Mutational analysis of a minibinder against a DUF7344 domain-containing protein

The target is a DUF7344 domain-containing protein.

Target sequence: METLTLEAEFEPEAVDRILSALAHEHNRSVLNYFRNSSESRASLDDLADHVATEETSSGLESSEQVAVHLHHAGLPKIADAGILDYDPRTKTARNRDHPLLASSELLAVA

Starting binder sequence: SLPNIAFAIRLIRRAVREGDREGVDWFIGLLLILARLEGDPRIIRYAERFAREAMREYERRARARAQ

Computed backbone of the complex, before any changes:
Amino acid sequence: METLTLEAEFEPEAVDRILSALAHEHNRSVLNYFRNSSESRASLDDLADHVATEETSSGLESSEQVAVHLHHAGLPKIADAGILDYDPRTKTARNRDHPLLASSELLAVA
Amino acid sequence: SLPNIAFAIRLIRRAVREGDREGVDWFIGLLLILARLEGDPRIIRYAERFAREAMREYERRARARAQ
């Protein structure tokens, strides 16, 4: 196990921002999308469609409404935490191999 | 750090109350990483016990909702 990589990505200030980002249900759905995908990039619209499809309890939100929330708040917060890059001009999110998205180490918990 | 461990614990409890399985999975995984980074075996044992108990409580509540 590469503990030095985890320590670098989980310094206290980074962890606070990570926990704040993960507190939002939309953001967890976005991160699950990347965790389960072989692709390193996705458009805002693809992510919004994924999130709208996964929501069951608050299923009053259309993918367009989800896209607005992700663009203005969700994806910027994930990017601030360093988990993804988000370019608001091209509306593209990119996974840079953050340890949270390398699910094998987190999924070792049984 | 201990404050971040406490924060993760609060988020786990909220996810259990709300029936949010993805939240439970995410925050337990993070709790266990943070506990191991602390390096104190007492904290690691506590976090592992807490995680098992939280998942059992989640499952109990989920089963009750299905009835």

All structures, and all judgments of whether a mutation strengthens, weakens or preserves binding, are computed rather than measured.

The first mutant, N4R+L37F, is predicted to bind less well than the starting binder, which remains the working design. Originally, binder N4 rests on target V15 and binder L37 on target F10. The mutant cannot be placed reliably on the target. Larger side chains may crowd these sites, but the two effects cannot be separated.

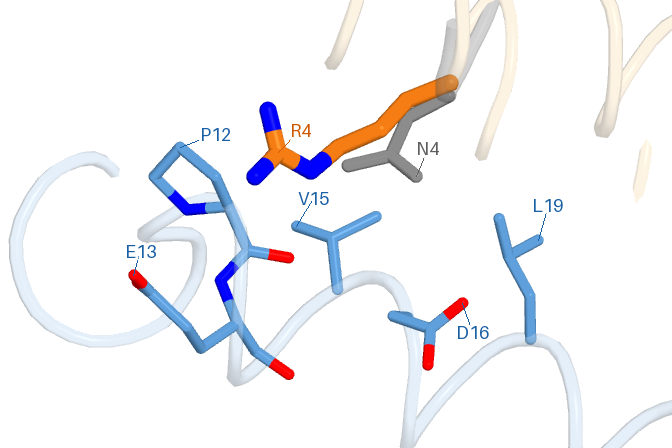
N4R overlaid on the earlier pose near target V15 and D16, with the old side chain gray, the new one orange and target residues blue. In every panel, a dashed line is a polar contact in that particular model; some don't hold up in repeat predictions, and the text doesn't count them.

Predicted affinity falls with F27D+L30Y. In the working design, F27 on helix 2 covers target L19 and L22, while binder L30 meets target F10 and L19. The mutant's pose is uncertain, but a carboxylate and a hydroxyl would both be costly to bury on this nonpolar surface.

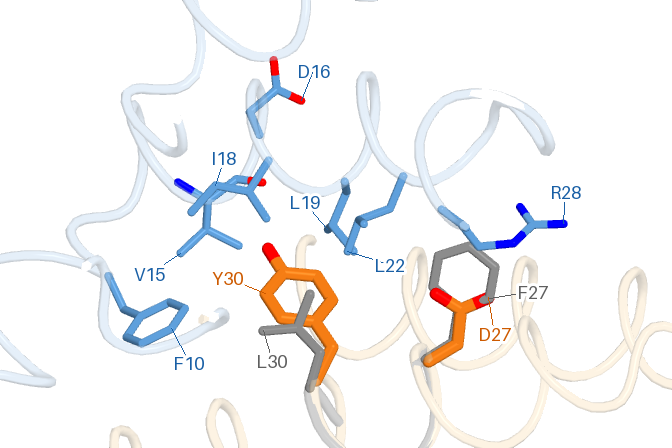
F27D+L30Y overlaid on the earlier pose, with target F10, L19 and L22.

L30R alone is computed to be unfavorable and yields no dependable model of the complex. It puts a charge where leucine lay against target F10 and L19, suggesting that this site needs a hydrophobic partner.

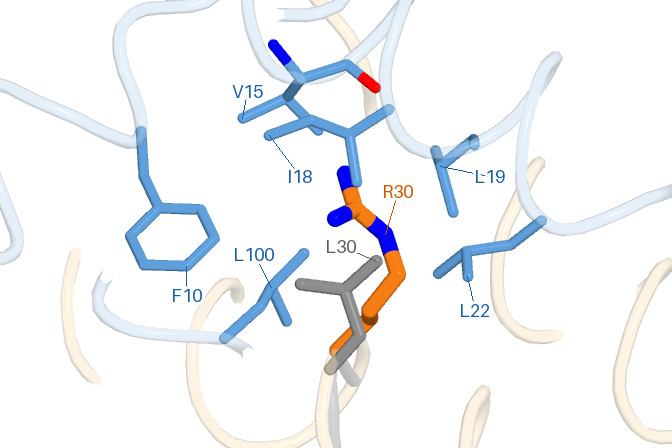
L30R overlaid on the earlier pose, with target F10, I18 and L19.

E22S is predicted to be helpful and enters the working design. Binder E22 hydrogen-bonds to target N32 but lies near the like charge of target E54. Serine instead touches and hydrogen-bonds to target R28. Relief of repulsion, together with the new bond, plausibly outweighs the bond given up.

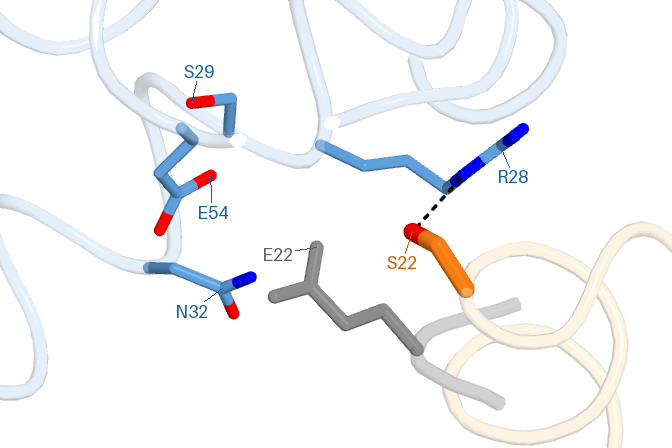
E22S with target R28, N32 and E54.

With F7R+M55R, predicted affinity rises, and both mutations are kept. On binder helix 1, R7 preserves the phenylalanine's contact with target L19 and adds a salt bridge to target D16, a dual role suited to arginine's long stem and charged tip. On helix 3, where M55 has no stable partner, R55 lies against target A110 and hydrogen-bonds to its backbone. Binder L37 also gains contact with target E7. Either arginine, or both, could account for the gain.

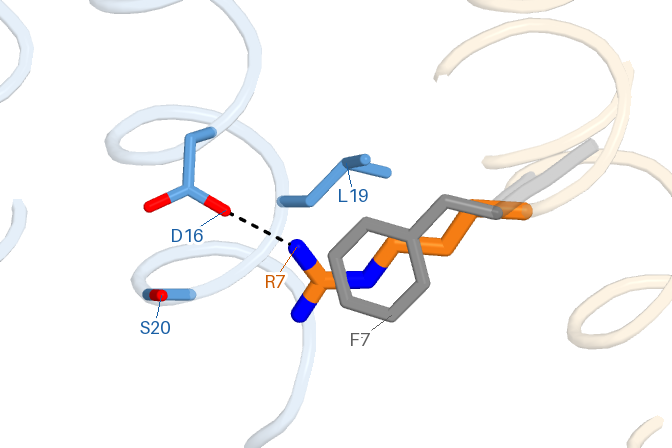
F7R with target D16, L19 and S20.

I9M is predicted to be harmless but brings no clear benefit, so it is not retained. Neither side chain at this helix 1 position engages the target consistently, which fits the unchanged result.

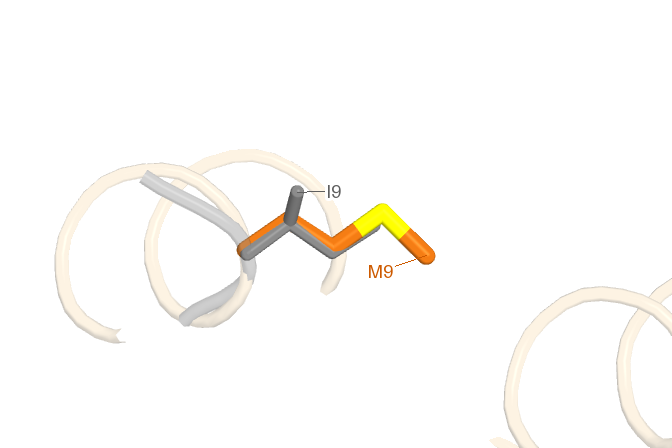
I9M, with no target residue near enough to be drawn.

Predicted affinity falls sharply with W26Q. Binder W26, on helix 2, nestles among target L22, R28, L31, N32, R35 and L100 and hydrogen-bonds to N32. No reliable pose emerges for the mutant. Glutamine can donate a hydrogen bond, but probably cannot replace the broad packing surface of the indole ring.

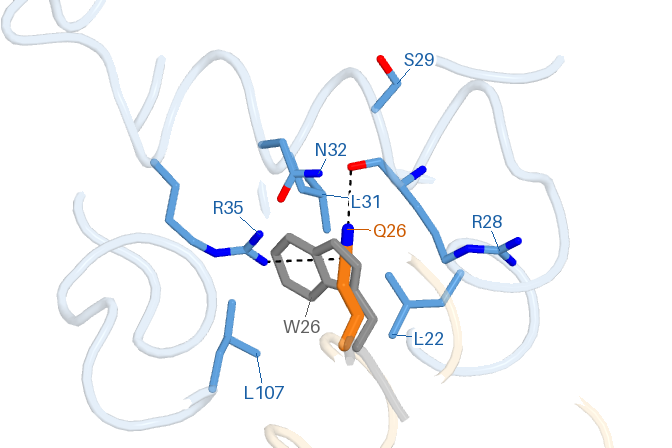
W26Q with target L22, R28, L31, N32 and R35.

W26Y+F27V is computed to be strongly unfavorable, and its binding geometry is unresolved. Tyrosine is aromatic but differs from tryptophan in size and donor position, while valine has less reach than phenylalanine toward target L19 and L22. Poorer filling of the interface is a likely cause, though each mutation's share is unknown.

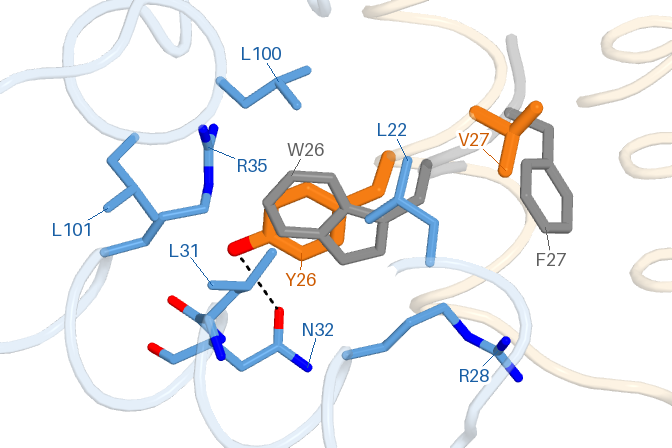
W26Y+F27V with target L22, R28, N32 and L100.

G29L is computed to be favorable and is carried forward. Glycine on binder helix 2 only grazes target L107, whereas leucine reaches target L100, L106 and L107, apparently filling vacant hydrophobic space. Nearby, binder I28 gains target L107, binder L32 gains target L106, and binder I33 shifts from target L106 to L100. Binder L34 loses contact with target V15.

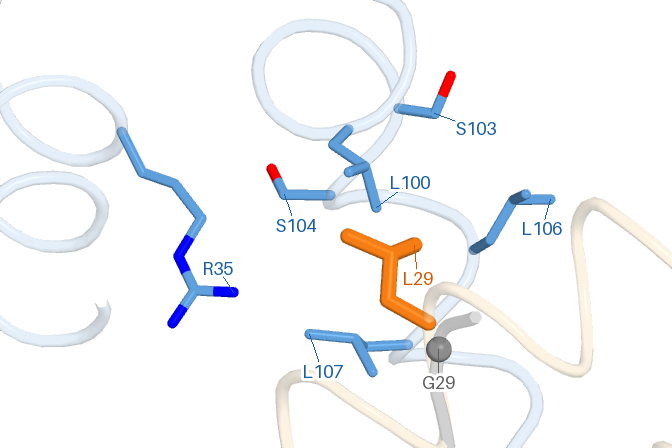
G29L with target L100, L106 and L107.

S22W+I33V is predicted to be very harmful. Binder W22 gives up serine's hydrogen bond to target R28, instead touching target N32 and E54 and bonding to the latter. The shorter binder V33 keeps target F10 but exchanges target L100 for L6, and binder R55 no longer rests on target A110. The new contacts seem poor substitutes for the old, but neither mutation can be blamed alone.

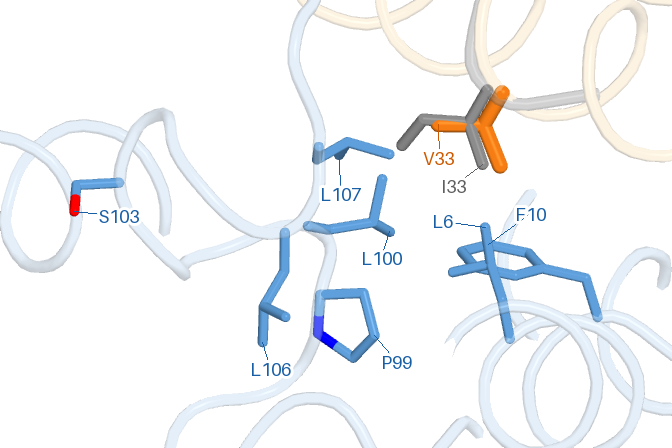
I33V with target L6, F10 and L100.

R36V+R52N lowers predicted affinity. In the working design, R36 on helix 2 leans on target L106, while R52 on helix 3 touches target A110 and hydrogen-bonds to the backbone of target V109. Neither replacement holds a contact, probably for lack of reach. Binder I28 also loses target L107, and binder L32 loses target L106 and V109.

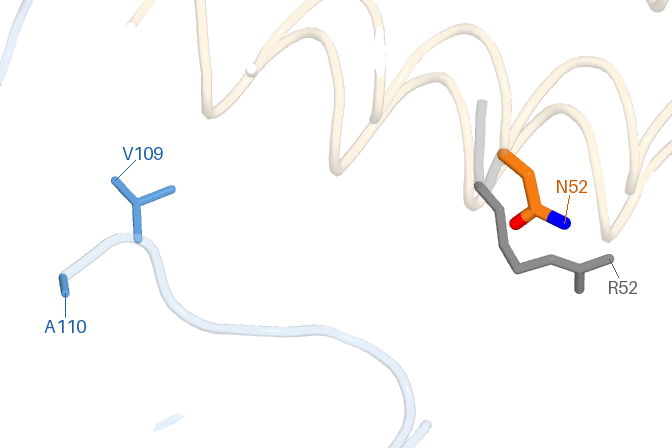
R52N with target V109 and A110.

The single mutation R55S is predicted to be harmful. Serine loses the arginine's packing against target A110, and binder I28 and L32 shed the same contacts as in the preceding mutant. A long side chain here appears to help secure the target's C-terminal end.

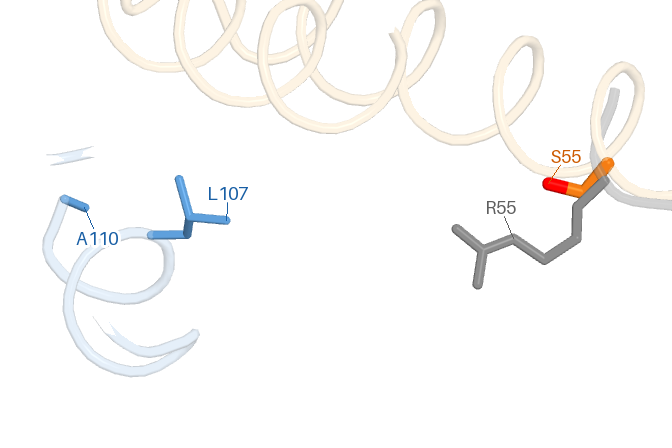
R55S with target L107 and A110.

For L37N+E48L, the computed effect is unfavorable. Binder L37 contacts target L6, E7 and F10, but asparagine touches only target E9. On helix 3, L48 loses the glutamate's contact with target V109. Binder L34 regains target V15, while binder I28, L30 and L32 lose target L107, F10 and L106, respectively. A polar amide probably suits the patch around target F10 poorly, although E48L may contribute.

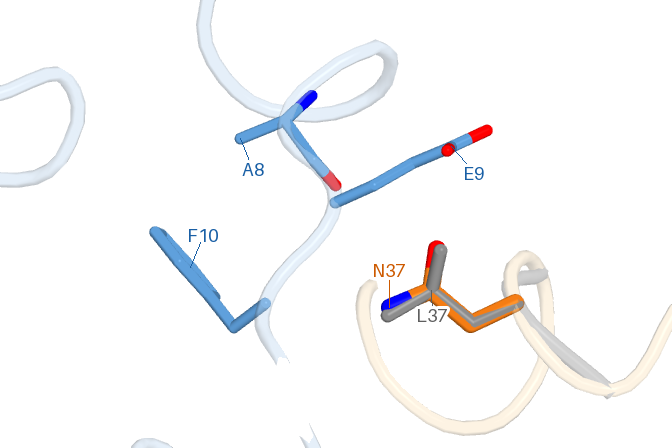
L37N with target A8, E9 and F10, the old binder overlaid on the new pose.

Predicted affinity drops with D20F+L29R. In the binder loop before helix 2, F20 forfeits the salt bridge to target R28 and scarcely meets that residue. Binder R29 still contacts target L100 and L107 and hydrogen-bonds to the backbone of target L100 and A102, but it loses target L106 and approaches the positive charge of target R35. Binder I28, L32 and R36 also lose packing. Poorer electrostatics at either site could explain the result.

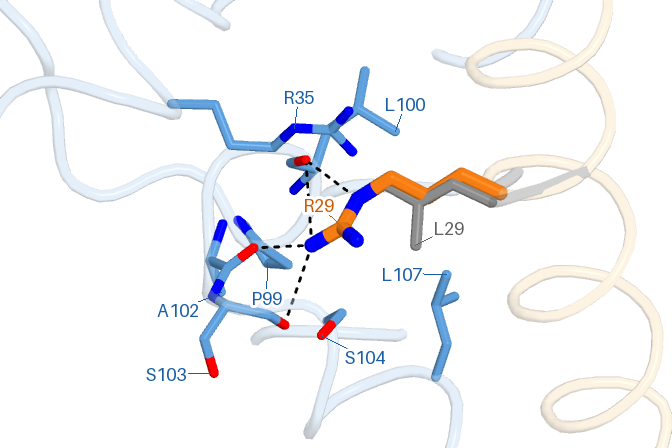
L29R with target R35, L100, A102 and L107.

A51V is computed to be unfavorable. Alanine on binder helix 3 just brushes target A110, and valine makes no lasting contact. Binder I28 loses target L107, and binder L29 and L32 lose target L106. The branched side chain may disturb helix packing, but the local contacts do not establish a cause.

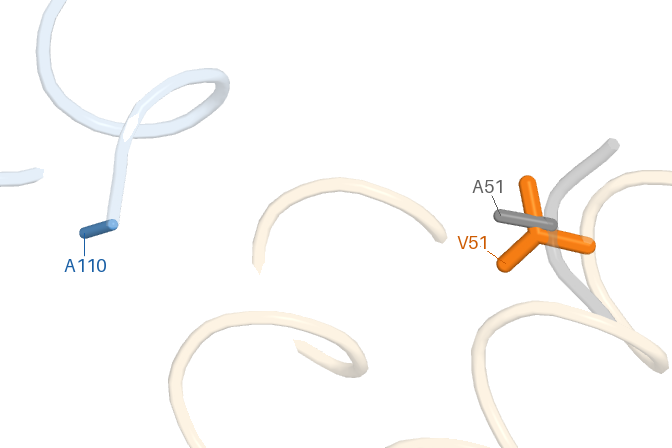
A51V with target A110.

N4P+L29V raises predicted affinity and becomes the working design. Binder P4 retains contact with target V15 and sits near the start of helix 1, where proline is often tolerated. Binder V29 keeps only target L107 among the leucine's partners. Binder D25 gains target L107, binder I33 gains target S103, and binder R55 hydrogen-bonds to the backbone of target L107, while binder L32, E48 and R52 lose their hold on target V109. A stiffer helix start or a better-seated helix 2 could be responsible, but the contacts do not settle this.

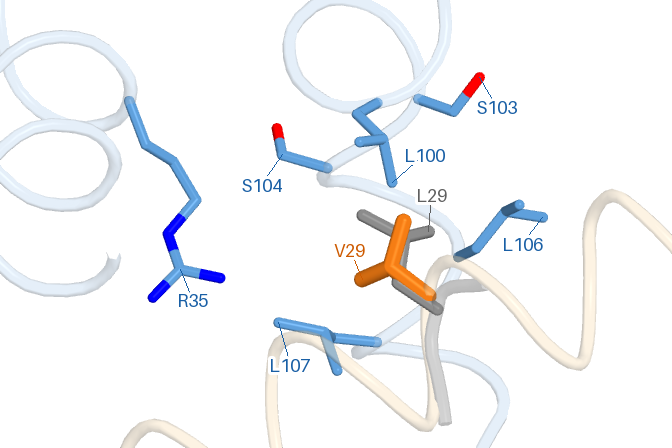
L29V with target L100, S103, L106 and L107.

E48I leaves predicted affinity about the same and is not adopted. Both side chains merely skim target V109. Binder R52 recovers its hydrogen bond to that residue's backbone, without evident benefit.

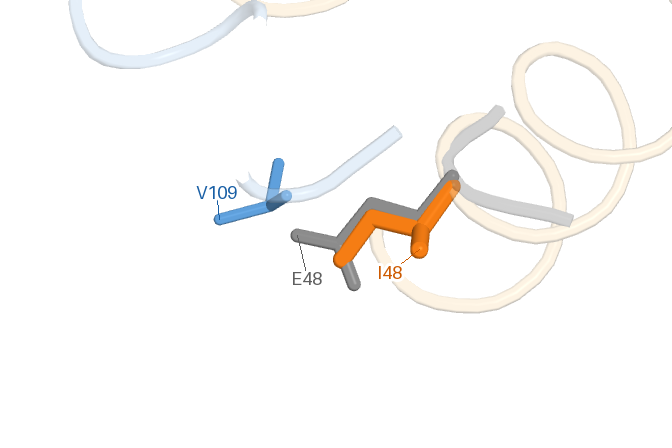
E48I with target V109.

The best design overall is N4P+F7R+E22S+G29V+M55R relative to the start. It is predicted to bind far better than the starting binder, and its interface is modelled with confidence.

Final binder sequence: SLPPIARAIRLIRRAVREGDRSGVDWFIVLLLILARLEGDPRIIRYAERFAREARREYERRARARAQ

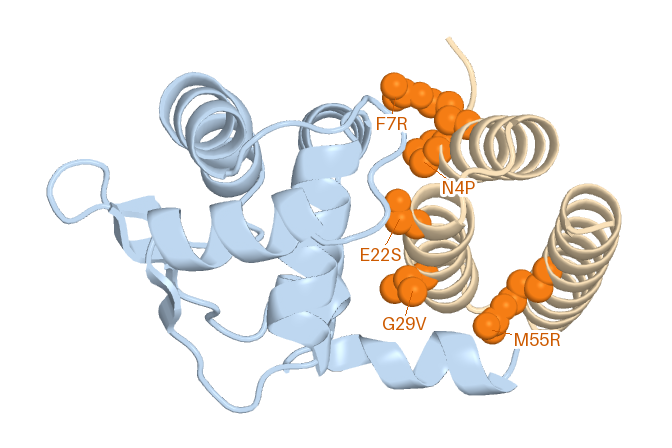
The final complex, with the target pale blue, the binder pale orange and side chains that differ from the start as orange spheres.

The predictions favor a binder whose helix 2 presents a hydrophobic face to this target. Binder W26 has the strongest support, combining broad packing with a hydrogen bond to target N32. Binder F27, L30, I33 and L37 extend the nonpolar surface over target F10, L19, L22 and L100, although of these only L30 is mutated alone. Binder position 29 favors an aliphatic side chain near target L107: leucine improves on glycine, and valine does better still when paired with P4.

Around this core, the predictions favor complementary polar groups: binder D20 and a small, neutral S22 toward target R28, and binder R7 toward target D16. Long arginines at binder positions 36, 52 and 55 reach the target's C-terminal segment, with the most direct evidence for R55. The models disfavor replacing W26, putting charged or polar groups into the hydrophobic face, shortening those arginines, or enlarging A51 to valine. They also suggest avoiding like charges beside target E54 and R35.